# Side-chain swaps in an antibody Fv modelled against a Phragmitibacter flavus protein

Target, a 3-keto-disaccharide hydrolase domain-containing protein: MIKFAAFLLLFGIASVQAESKSFEFNFDDWPEGQPKEEAFVVDGKFSITAKDGNKALVAEVGELVEACVLLGDSARGSASIQAKVFSSRKGRSLPRYSIGVHGQSGYRLVVAPAQKQLQLTKSDEVVKSVPLEWPNEAWFHVKLEVKQLGEKQWTITAKAWADGVEEPTEGQMVHEDATLRGQGKCSLWATPYSGTPIYFDDVKIAISLE

Starting Fv: VH: DVQLQESGPSLVKPSQTLSLTCSVTGDSVGTNYYSWIRKFPGNRLEYMGYVFYDGKAFYNPSLKSRISITRDTSKNQYYLDLNSVTTEDTATYYCANGSLAYWGQGTLVTVSA VL: DIVLTQSPATLSVTPGNSVSLSCRASQSIGSTLHWYQQKSHESPRLLIKAAKLLESGIPSRFSGSGSGTDFTLSINSVETEDFGMYFCQQSYTGLRTFGGGTKLEIK

Here is the predicted structure of the unmutated complex.
Amino acid sequence: MIKFAAFLLLFGIASVQAESKSFEFNFDDWPEGQPKEEAFVVDGKFSITAKDGNKALVAEVGELVEACVLLGDSARGSASIQAKVFSSRKGRSLPRYSIGVHGQSGYRLVVAPAQKQLQLTKSDEVVKSVPLEWPNEAWFHVKLEVKQLGEKQWTITAKAWADGVEEPTEGQMVHEDATLRGQGKCSLWATPYSGTPIYFDDVKIAISLE
Amino acid sequence: DVQLQESGPSLVKPSQTLSLTCSVTGDSVGTNYYSWIRKFPGNRLEYMGYVFYDGKAFYNPSLKSRISITRDTSKNQYYLDLNSVTTEDTATYYCANGSLAYWGQGTLVTVSA
Amino acid sequence: DIVLTQSPATLSVTPGNSVSLSCRASQSIGSTLHWYQQKSHESPRLLIKAAKLLESGIPSRFSGSGSGTDFTLSINSVETEDFGMYFCQQSYTGLRTFGGGTKLEIK
């Protein structure tokens, strides 16, 4: 009896915490071809196509160096994006792709196989990197979270893991930022120039409404 | 902040090679890609091509095999060479980043005898 | 090549009035069209990304619309600092192309 009353008081206090909004894109109910307008293409050409019975958002091969699509709603506070990505090399040409938060100038988690690195960038500048073993012709999971803990206290967490493995509890990169003023939608980025299509699926986005 | 600055001759004679340098600060030519664009008299802009961080380049087909775009990561510079120029190559030449969000100030190159 | 046709070539306007500039693509490019301003003796300045996304630091009197082949840049209540050249540019393919420009001048 008393524990229920205390739990109810915690729910009342919890209602003061920031609300969040989430978006999920598995693309299964999207027609093949041109993506729906919820996938707001900034650069390059994207399509919905089947891969092994699942629909995915695909950055099409081309001579454009970098293609970009925006997803979800614009956020100023905490934001996270997670996706699984299938990519292949073509001879010595390796793919490159990333996920991002807070628009085109925000933080991005970059998978850079040619440099053997997983990179965290802010406004296109590398702020942290770790060694990467990129899986050719396989799905690979990536997650980027920017969490606001205070007015001048931001924590950026990046994870990457092989398909079929449980999500790590700890980030492979953790970075602190005291001056972040990011705003914008989450993003997916790919390098059509690398010569093979890059498939995105199971995209999950969460943003703070504060 | 990314900054770009063009340098090179302002006068080139017909049939010579036009050679320009772009110096980049605030970003790395070894981790990104960079473009050359030119603006003709009469305000027509032409995208000339880019060099990617792995040294590969893309060229506007209209420039055929006259163009070369290269880079030097140790100097954080990239270069434009345009062979066999004519008076029709007189233009203001710009370097820019790959997304064309950051541009140099531009340098006028006149091709004249 | 994707041809971008801008109209009008020249637009004379009294400060305080509103204007619209047109860019038409020779094929569908979705929303991969961008708008630039270039004033005399300056390099191009990105105003609008992806047809309608206003760049940071650009005044809210600028707006963009359109998709596919027809695009519009609008300036609500033109100010004296807005006079100059305006270009559209596409990033649908690796060979980027520009429109011929619209000169915005004082009436």
């Amino acid at each position: 009896m008393i524990k229920f009353a205390a739990f109810l008081l915690l729910f009342g206090i919890a209602s003061v915490q920031a609300e969040s909004k989430s978006f999920e894109f598995n693309f299964d109910d999207w027609p093949e071809g041109q993506p729906k307008e919820e996938a707001f293409v900034v650069d390059g050409k994207f399509s919905i196509t089947a891969k092994d019975g699942n629909k995915a958002l695909v950055a099409e091969v081309g001579e454009l160096v970098e293609a970009c699509v925006l997803l979800g709603d614009s956020a100023r506070g905490s934001a996270s994006i997670q996706a699984k990505v299938f990519s292949s090399r073509k001879g010595r040409s390796l793919p490159r792709y990333s996920i991002g938060v807070h628009g085109q100038s925000g933080y991005r988690l970059v998978v850079a196989p040619a440099q053997k690195q997983l990179q965290l960038t802010k406004s296109d500048e590398v702020v942290k990197s770790v060694p990467l073993e990129w899986p050719n012709e396989a799905w690979f999971h990536v997650k980027l979270e920017v969490k606001q803990l205070g007015e001048k206290q931001w924590t950026i967490t990046a994870k990457a893991w092989a398909d079929g493995v449980e999500e790590p509890t700890e980030g492979q990169m953790v970075h602190e930022d005291a001056t972040l003023r990011g705003q914008g939608k989450c993003s997916l980025w790919a390098t059509p120039y690398s010569g093979t299509p890059i498939y995105f699926d199971d995209v999950k986005i969460a943003i703070s409404l504060e | 902040d990314v900054q770009l600055q063009e340098s090179g001759p302002s006068l080139v004679k017909p049939s010579q090679t036009l050679s320009l340098t772009c110096s980049v600060t605030g970003d790395s030519v070894g981790t990104n890609y960079y473009s050359w664009i030119r603006k003709f008299p009469g305000n027509r802009l032409e995208y000339m091509g880019y060099v990617f961080y792995d040294g590969k380049a893309f060229y506007n087909p209209s420039l055929k095999s006259r163009i070369s775009i290269t880079r030097d990561t140790s100097k954080n510079q990239y270069y434009l060479d345009l062979n066999s120029v004519t008076t029709e190559d007189t233009a203001t030449y710009y370097c820019a980043n790959g997304s064309l969000a950051y541009w140099g100030q531009g340098t006028l190159v006149t091709v004249s005898a | 090549d994707i041809v971008l046709t801008q109209s009008p070539a020249t637009l004379s306007v009294t400060p305080g009035n509103s204007v619209s500039l047109s860019c038409r693509a020779s094929q569908s490019i979705g929303s991969t069209l961008h708008w630039y301003q270039q004033k005399s003796h300056e390099s191009p300045r990105l105003l609008i990304k992806a047809a309608k996304l206003l760049e940071s630091g650009i005044p809210s009197r600028f707006s963009g619309s359109g998709s596919g082949t027809d695009f519009t840049l609008s300036i609500n209540s033109v100010e004296t600092e807005d006079f100059g050249m305006y270009f559209c540019q596409q990033s649908y393919t690796g060979l980027r192309t520009f429109g011929g420009g619209t000169k915005l001048e004082i009436k």

Numbering is sequential along each chain. Binder residues are marked VH or VL, and unmarked residues belong to the target.

VL covers the stretch from Phe40 to Lys45, where a strand presents hydrophobic Phe40 and Val42 next to acidic Asp43. VH meets the loop containing Glu63, Leu64 and Val65, along with Arg96, Thr191 and Tyr193. All structures and outcomes here are computed, so "superior" and "inferior" describe predictions rather than measured affinities. Each step modifies the reference, the best design so far.

## Step 1: VL Ser91→Asp and VL Arg96→Thr

VL Ser91 hydrogen-bonds to Asp43 and, backbone to backbone, to Gly44, while VL Arg96 grazes Leu64. The variant is far inferior by the score and is dropped. No reliable complex is predicted, possibly because the new carboxylate repels Asp43 just as a positive charge is removed.

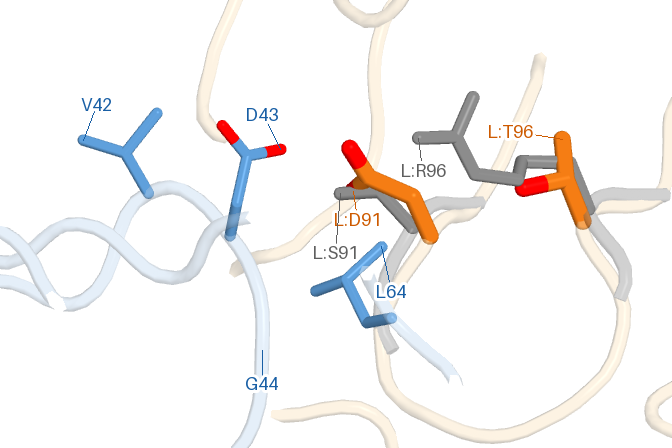
VL Ser91→Asp and VL Arg96→Thr overlaid on the reference pose, with old side chains gray, new ones orange, and target Val42, Asp43, Gly44 and Leu64 blue. Throughout, dashed lines are the polar contacts of just the one model drawn; a bond that most other predictions lack is treated as absent in the text.

## Step 2: VH Tyr50→Arg, VH Lys56→Tyr and VL His34→Lys

VH Tyr50 hydrogen-bonds to the Glu63 backbone and rests against Val65 and Tyr193. VH Lys56 also meets Tyr193, and VL His34 hydrogen-bonds to Asp43. By the score, this set is far inferior, so the reference stands. The Fv cannot be placed with confidence. Flexible cations may be poor substitutes for rings that combine shape with a directed hydrogen bond.

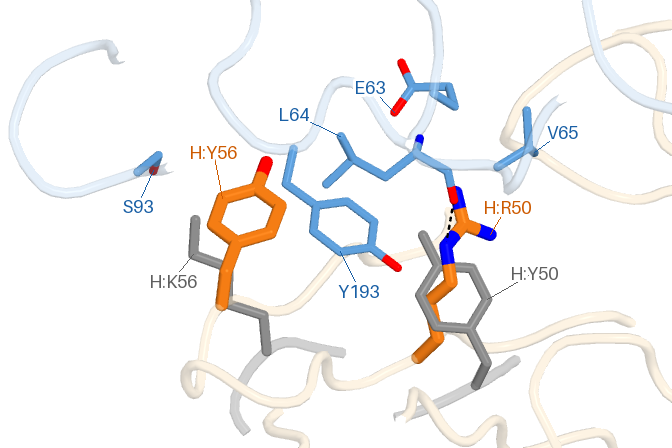
VH Tyr50→Arg and VH Lys56→Tyr with target Glu63, Leu64, Val65 and Tyr193.

## Step 3: VH Tyr33→Glu, VH Phe52→Leu and VL Leu53→Ile

VH Tyr33 and VH Phe52 both contact Val65, the latter also reaching Thr191 and Tyr193. VL Leu53 lies against Phe40. The result is far inferior by the score and is discarded. Its pose is uncertain. A charge beside hydrophobic Val65 is a plausible cost, though the two milder swaps may contribute.

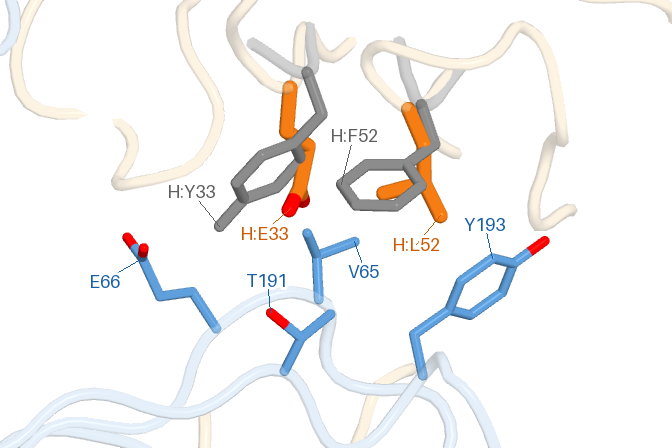
VH Phe52→Leu and VH Tyr33→Glu overlaid on the reference pose, with target Val65, Glu66, Thr191 and Tyr193.

## Step 4: VH Tyr53→Glu and VL Ser91→Tyr

VH Tyr53 leans on target Arg96, and VL Ser91 bonds to Asp43 and Gly44. This pair is far inferior by the score and is not kept. No dependable pose emerges. A tyrosine ring may not fit where serine approaches the target backbone, but neither swap is tested alone.

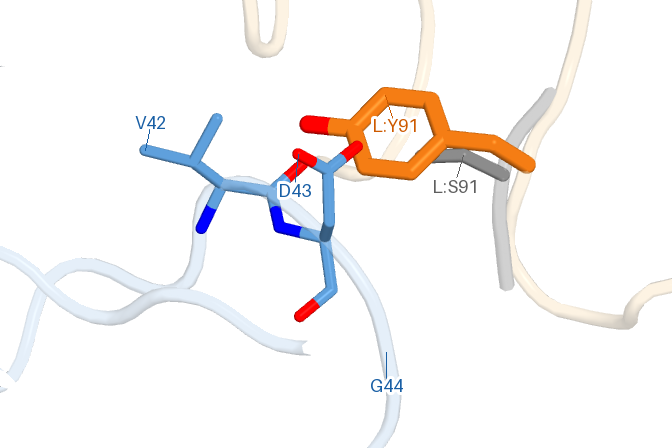
VL Ser91→Tyr overlaid on the reference pose, with target Val42, Asp43 and Gly44.

## Step 5: VL His34→Asn and VL Gly94→Met

VL His34 hydrogen-bonds to Asp43, while VL Gly94 only brushes Glu63 and Leu64. The reference stays, as the variant is far inferior by the score. Its contacts cannot be assigned reliably. Asparagine might fall short of Asp43, or methionine might crowd the target loop.

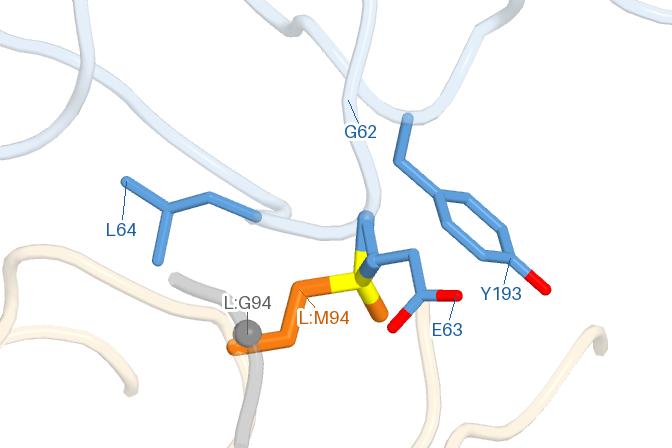
VL Gly94→Met with target Gly62, Glu63, Leu64 and Tyr193.

## Step 6: VL Ser31→Phe and VL Ala50→Phe

Both small residues touch Phe40. VL Ser31 also hydrogen-bonds to the Val41 backbone, and VL Ala50 contacts Val42. The double swap proves far inferior by the score and is set aside. The prediction settles on no trustworthy arrangement. Although this patch is hydrophobic, VL probably sits too close to admit two more rings.

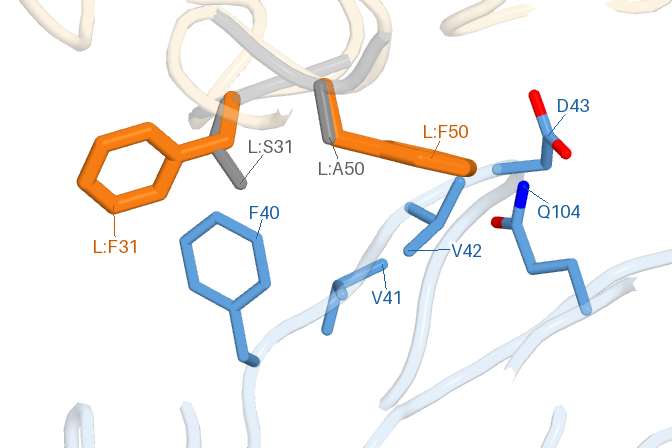
VL Ala50→Phe and VL Ser31→Phe overlaid on the reference pose, with target Phe40, Val41, Val42 and Gln104.

## Step 7: VH Tyr33→Arg, VH Tyr53→His and VH Phe58→Ile

These aromatic residues contact target Val65, Arg96 and Glu63, respectively. Replacing them gives a design far inferior by the score, and the starting Fv remains the reference. No pose is well supported. As in step 3, a charge at VH 33 may suit Val65 poorly, though the swaps cannot be separated.

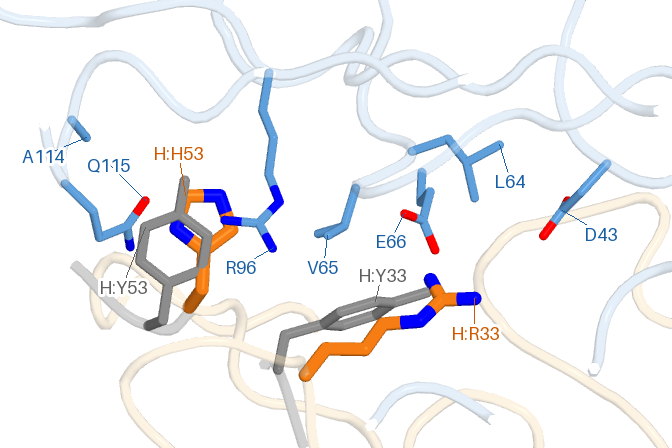
VH Tyr53→His and VH Tyr33→Arg with target Leu64, Val65, Glu66 and Arg96.

## Step 8: VH Thr31→Ile

VH Thr31 makes only marginal contact with target Arg96. The swap is superior by the score and gives a new reference. VH Ile31 forms a backbone hydrogen bond to target Arg96 and nestles against Val126. Isoleucine keeps threonine's branched shape while adding nonpolar surface, which likely suits the valine.

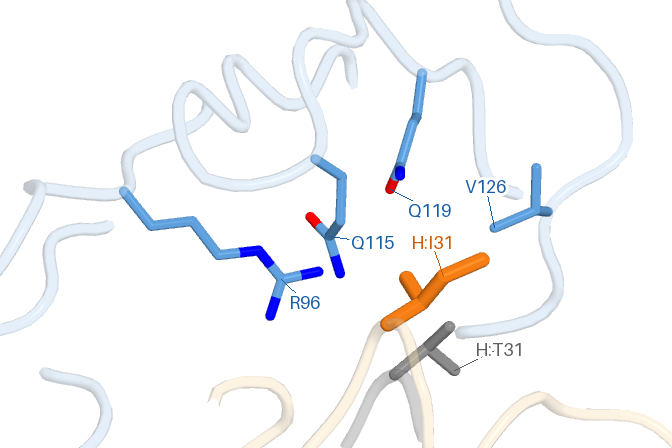
VH Thr31→Ile with target Arg96, Gln115, Gln119 and Val126.

## Step 9: VH Phe52→Ile, VH Phe58→Leu and VL Ser31→Asn

VH Phe52 lies against Val65 and Tyr193, and VH Phe58 against Glu63. VL Ser31 touches Phe40 and bonds to the Val41 backbone. Together the swaps are superior by the score, and all three carry forward.

VH Ile52 keeps Tyr193, VH Leu58 skims Leu64, and VL Asn31 keeps Phe40 without the hydrogen bond. VH Tyr33 shifts from Val65 to Glu66, VH Tyr50 leaves Glu63 and Val65 to bond with the Leu64 backbone, and VH Asp1 gains a backbone hydrogen bond to Glu125. Smaller hydrophobic side chains may let VH settle differently, but no single swap can be credited.

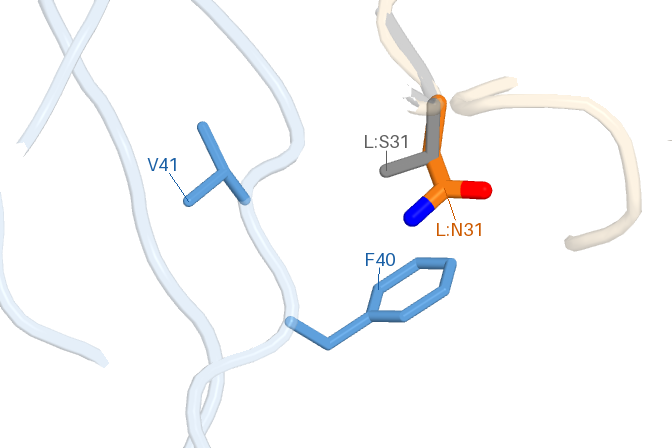
VL Ser31→Asn with target Phe40 and Val41.

## Step 10: VH Tyr50→Asp and VL Ser91→Glu

VH Tyr50 now contacts Leu64 and bonds to its backbone. VL Ser91 hydrogen-bonds to Asp43 and the backbones of Val42 and Gly44. The variant is far inferior by the score, leaving the reference unchanged. It yields no credible pose. Repulsion is a likely reason, since the new carboxylates would lie near Glu63 and Asp43.

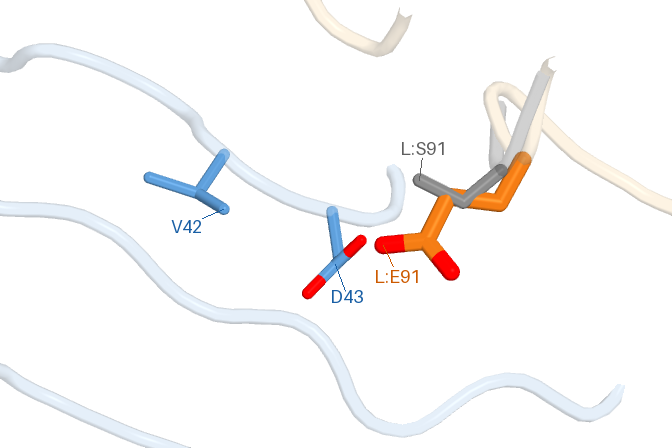
VL Ser91→Glu overlaid on the reference pose, with target Val42 and Asp43.

## Step 11: VL Ser91→Met, VL Tyr92→Gly and VL Thr93→Ile

VL Ser91 bonds along Val42 to Gly44, VL Tyr92 rests on Lys45, and VL Thr93 meets Glu63. By the score, the rewritten loop is far inferior, and it is dropped. Its placement is unresolved. Losing the serine hydroxyl could be responsible, as could trading a ring for flexible glycine.

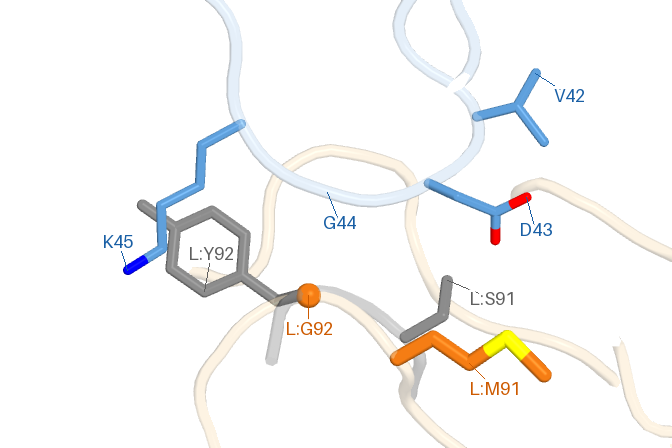
VL Ser91→Met and VL Tyr92→Gly overlaid on the reference pose, with target Val42, Asp43, Gly44 and Lys45.

## Step 12: VH Gly30→Leu and VH Tyr102→Phe

VH Gly30 makes a backbone hydrogen bond to Gln115, and VH Tyr102 lightly touches Ser123 and Asp124. This variant is superior by the score and becomes the reference.

VH Leu30 only grazes target Arg96 and Gln115, and VH Phe102 has no consistent partner. VH Tyr33 and VH Tyr50 regain Val65, and the latter's hydrogen bond returns from Leu64 to Glu63. Bonds from VH Asp1 to Glu125 and from VH Asn32 to target Arg96 disappear. The new side chains' own contacts do not explain the gain, which may come indirectly from covering Val65.

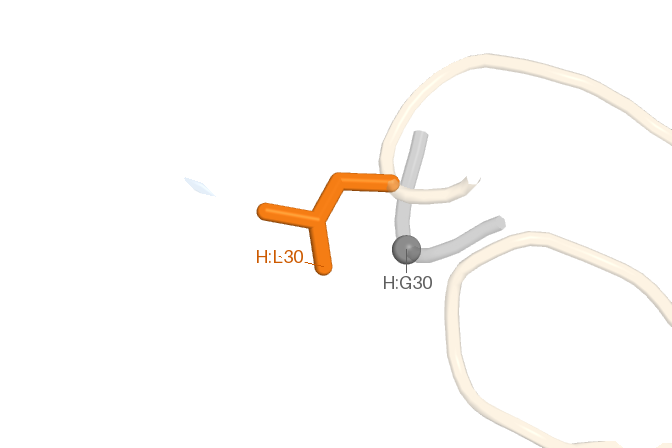
Close-up of VH Gly30→Leu, with no target residue near enough to draw.

## Step 13: VH Tyr53→Asp

VH Tyr53 contacts target Arg96 and Tyr193, hydrogen-bonding to the latter. Aspartate is superior by the score and is retained. VH Asp53 makes no persistent target contact, but VH Leu30 now reaches Asp124 and VL Tyr92 reaches Gly44. Removing the ring may allow a better fit elsewhere. The result also suggests that VL Ser91→Tyr was the costlier swap in step 4.

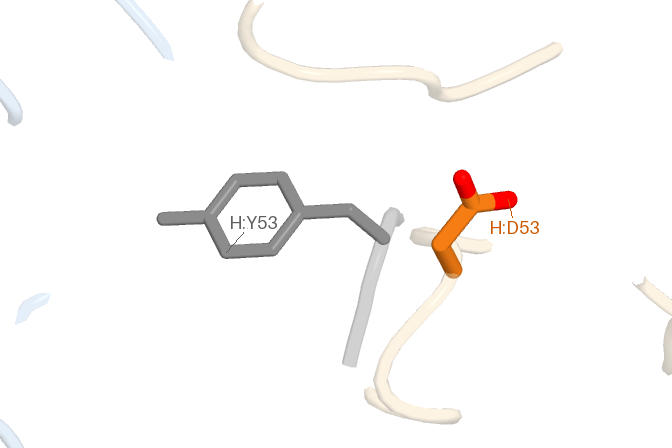
VH Tyr53→Asp with the old binder overlaid on the new pose and no target residue near enough to draw.

## Step 14: VH Val29→His and VL Arg96→Ile

VH Val29 sits against Asp124, and VL Arg96 brushes Leu64. The variant is about equivalent by the score, so the reference holds. VH His29 just reaches Val126, and VL Ile96 still brushes Leu64. VL Ser91 gains contact with Leu64 but loses its bond to Val42, while VH Ile31 loses target Val65 and Arg96. Both swapped positions appear tolerant, which points to VL Ser91→Asp as the likelier problem in step 1.

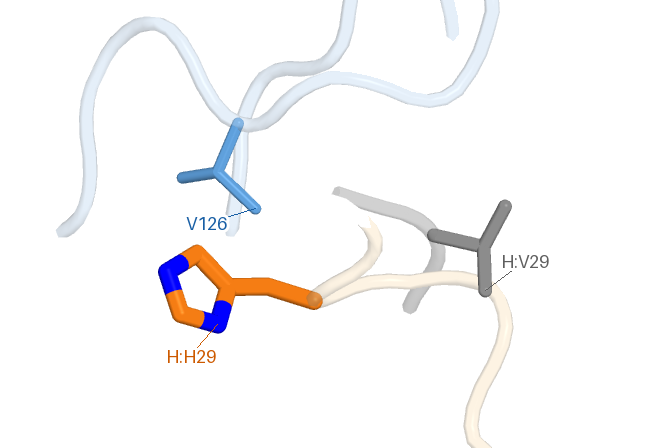
VH Val29→His with target Val126, the old binder overlaid on the new pose.

## The final design

The step 13 design is the best overall, far superior to the start by the score, with a confidently predicted interface. It carries Gly30→Leu, Thr31→Ile, Phe52→Ile, Tyr53→Asp, Phe58→Leu and Tyr102→Phe in VH, and Ser31→Asn in VL.

Final Fv: VH: DVQLQESGPSLVKPSQTLSLTCSVTGDSVLINYYSWIRKFPGNRLEYMGYVIDDGKALYNPSLKSRISITRDTSKNQYYLDLNSVTTEDTATYYCANGSLAFWGQGTLVTVSA VL: DIVLTQSPATLSVTPGNSVSLSCRASQSIGNTLHWYQQKSHESPRLLIKAAKLLESGIPSRFSGSGSGTDFTLSINSVETEDFGMYFCQQSYTGLRTFGGGTKLEIK

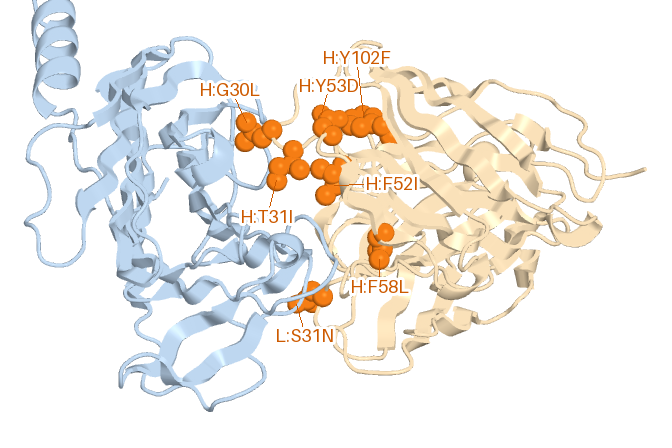
The final complex, with the target pale blue, the binder pale orange and side chains that differ from the start as orange spheres.

## What the predictions favor

In VL, the predictions favor small, polar VL Ser91, bonded along Val42 to Gly44, with VL Tyr92 against Lys45. Every variant replacing that serine is far inferior, although each includes other swaps. VL Asn31, VL Thr32 and VL Ala50 provide a compact surface for Phe40 and Val42, flanked by VL Lys49, VL Lys52 and VL Leu53.

In VH, they favor aromatic VH Tyr33 and VH Tyr50 over Val65, the latter bonded to the Glu63 backbone, with VH Ile52 and VH Lys56 against Tyr193. Aliphatic residues line the rest: VH Leu30 meets Val110, Thr121 and Asp124, VH Ile31 meets target Val65 and Arg96, and VH Leu58 meets Glu63. Only nonpolar VH Ile31 and short VH Asp53 are supported by isolated swaps.

The combined swaps argue against acidic or bulky residues at VL 91, charges at VH 33 or VH 50, and paired large rings at VL 31 and VL 50. They also suggest caution in replacing VL His34.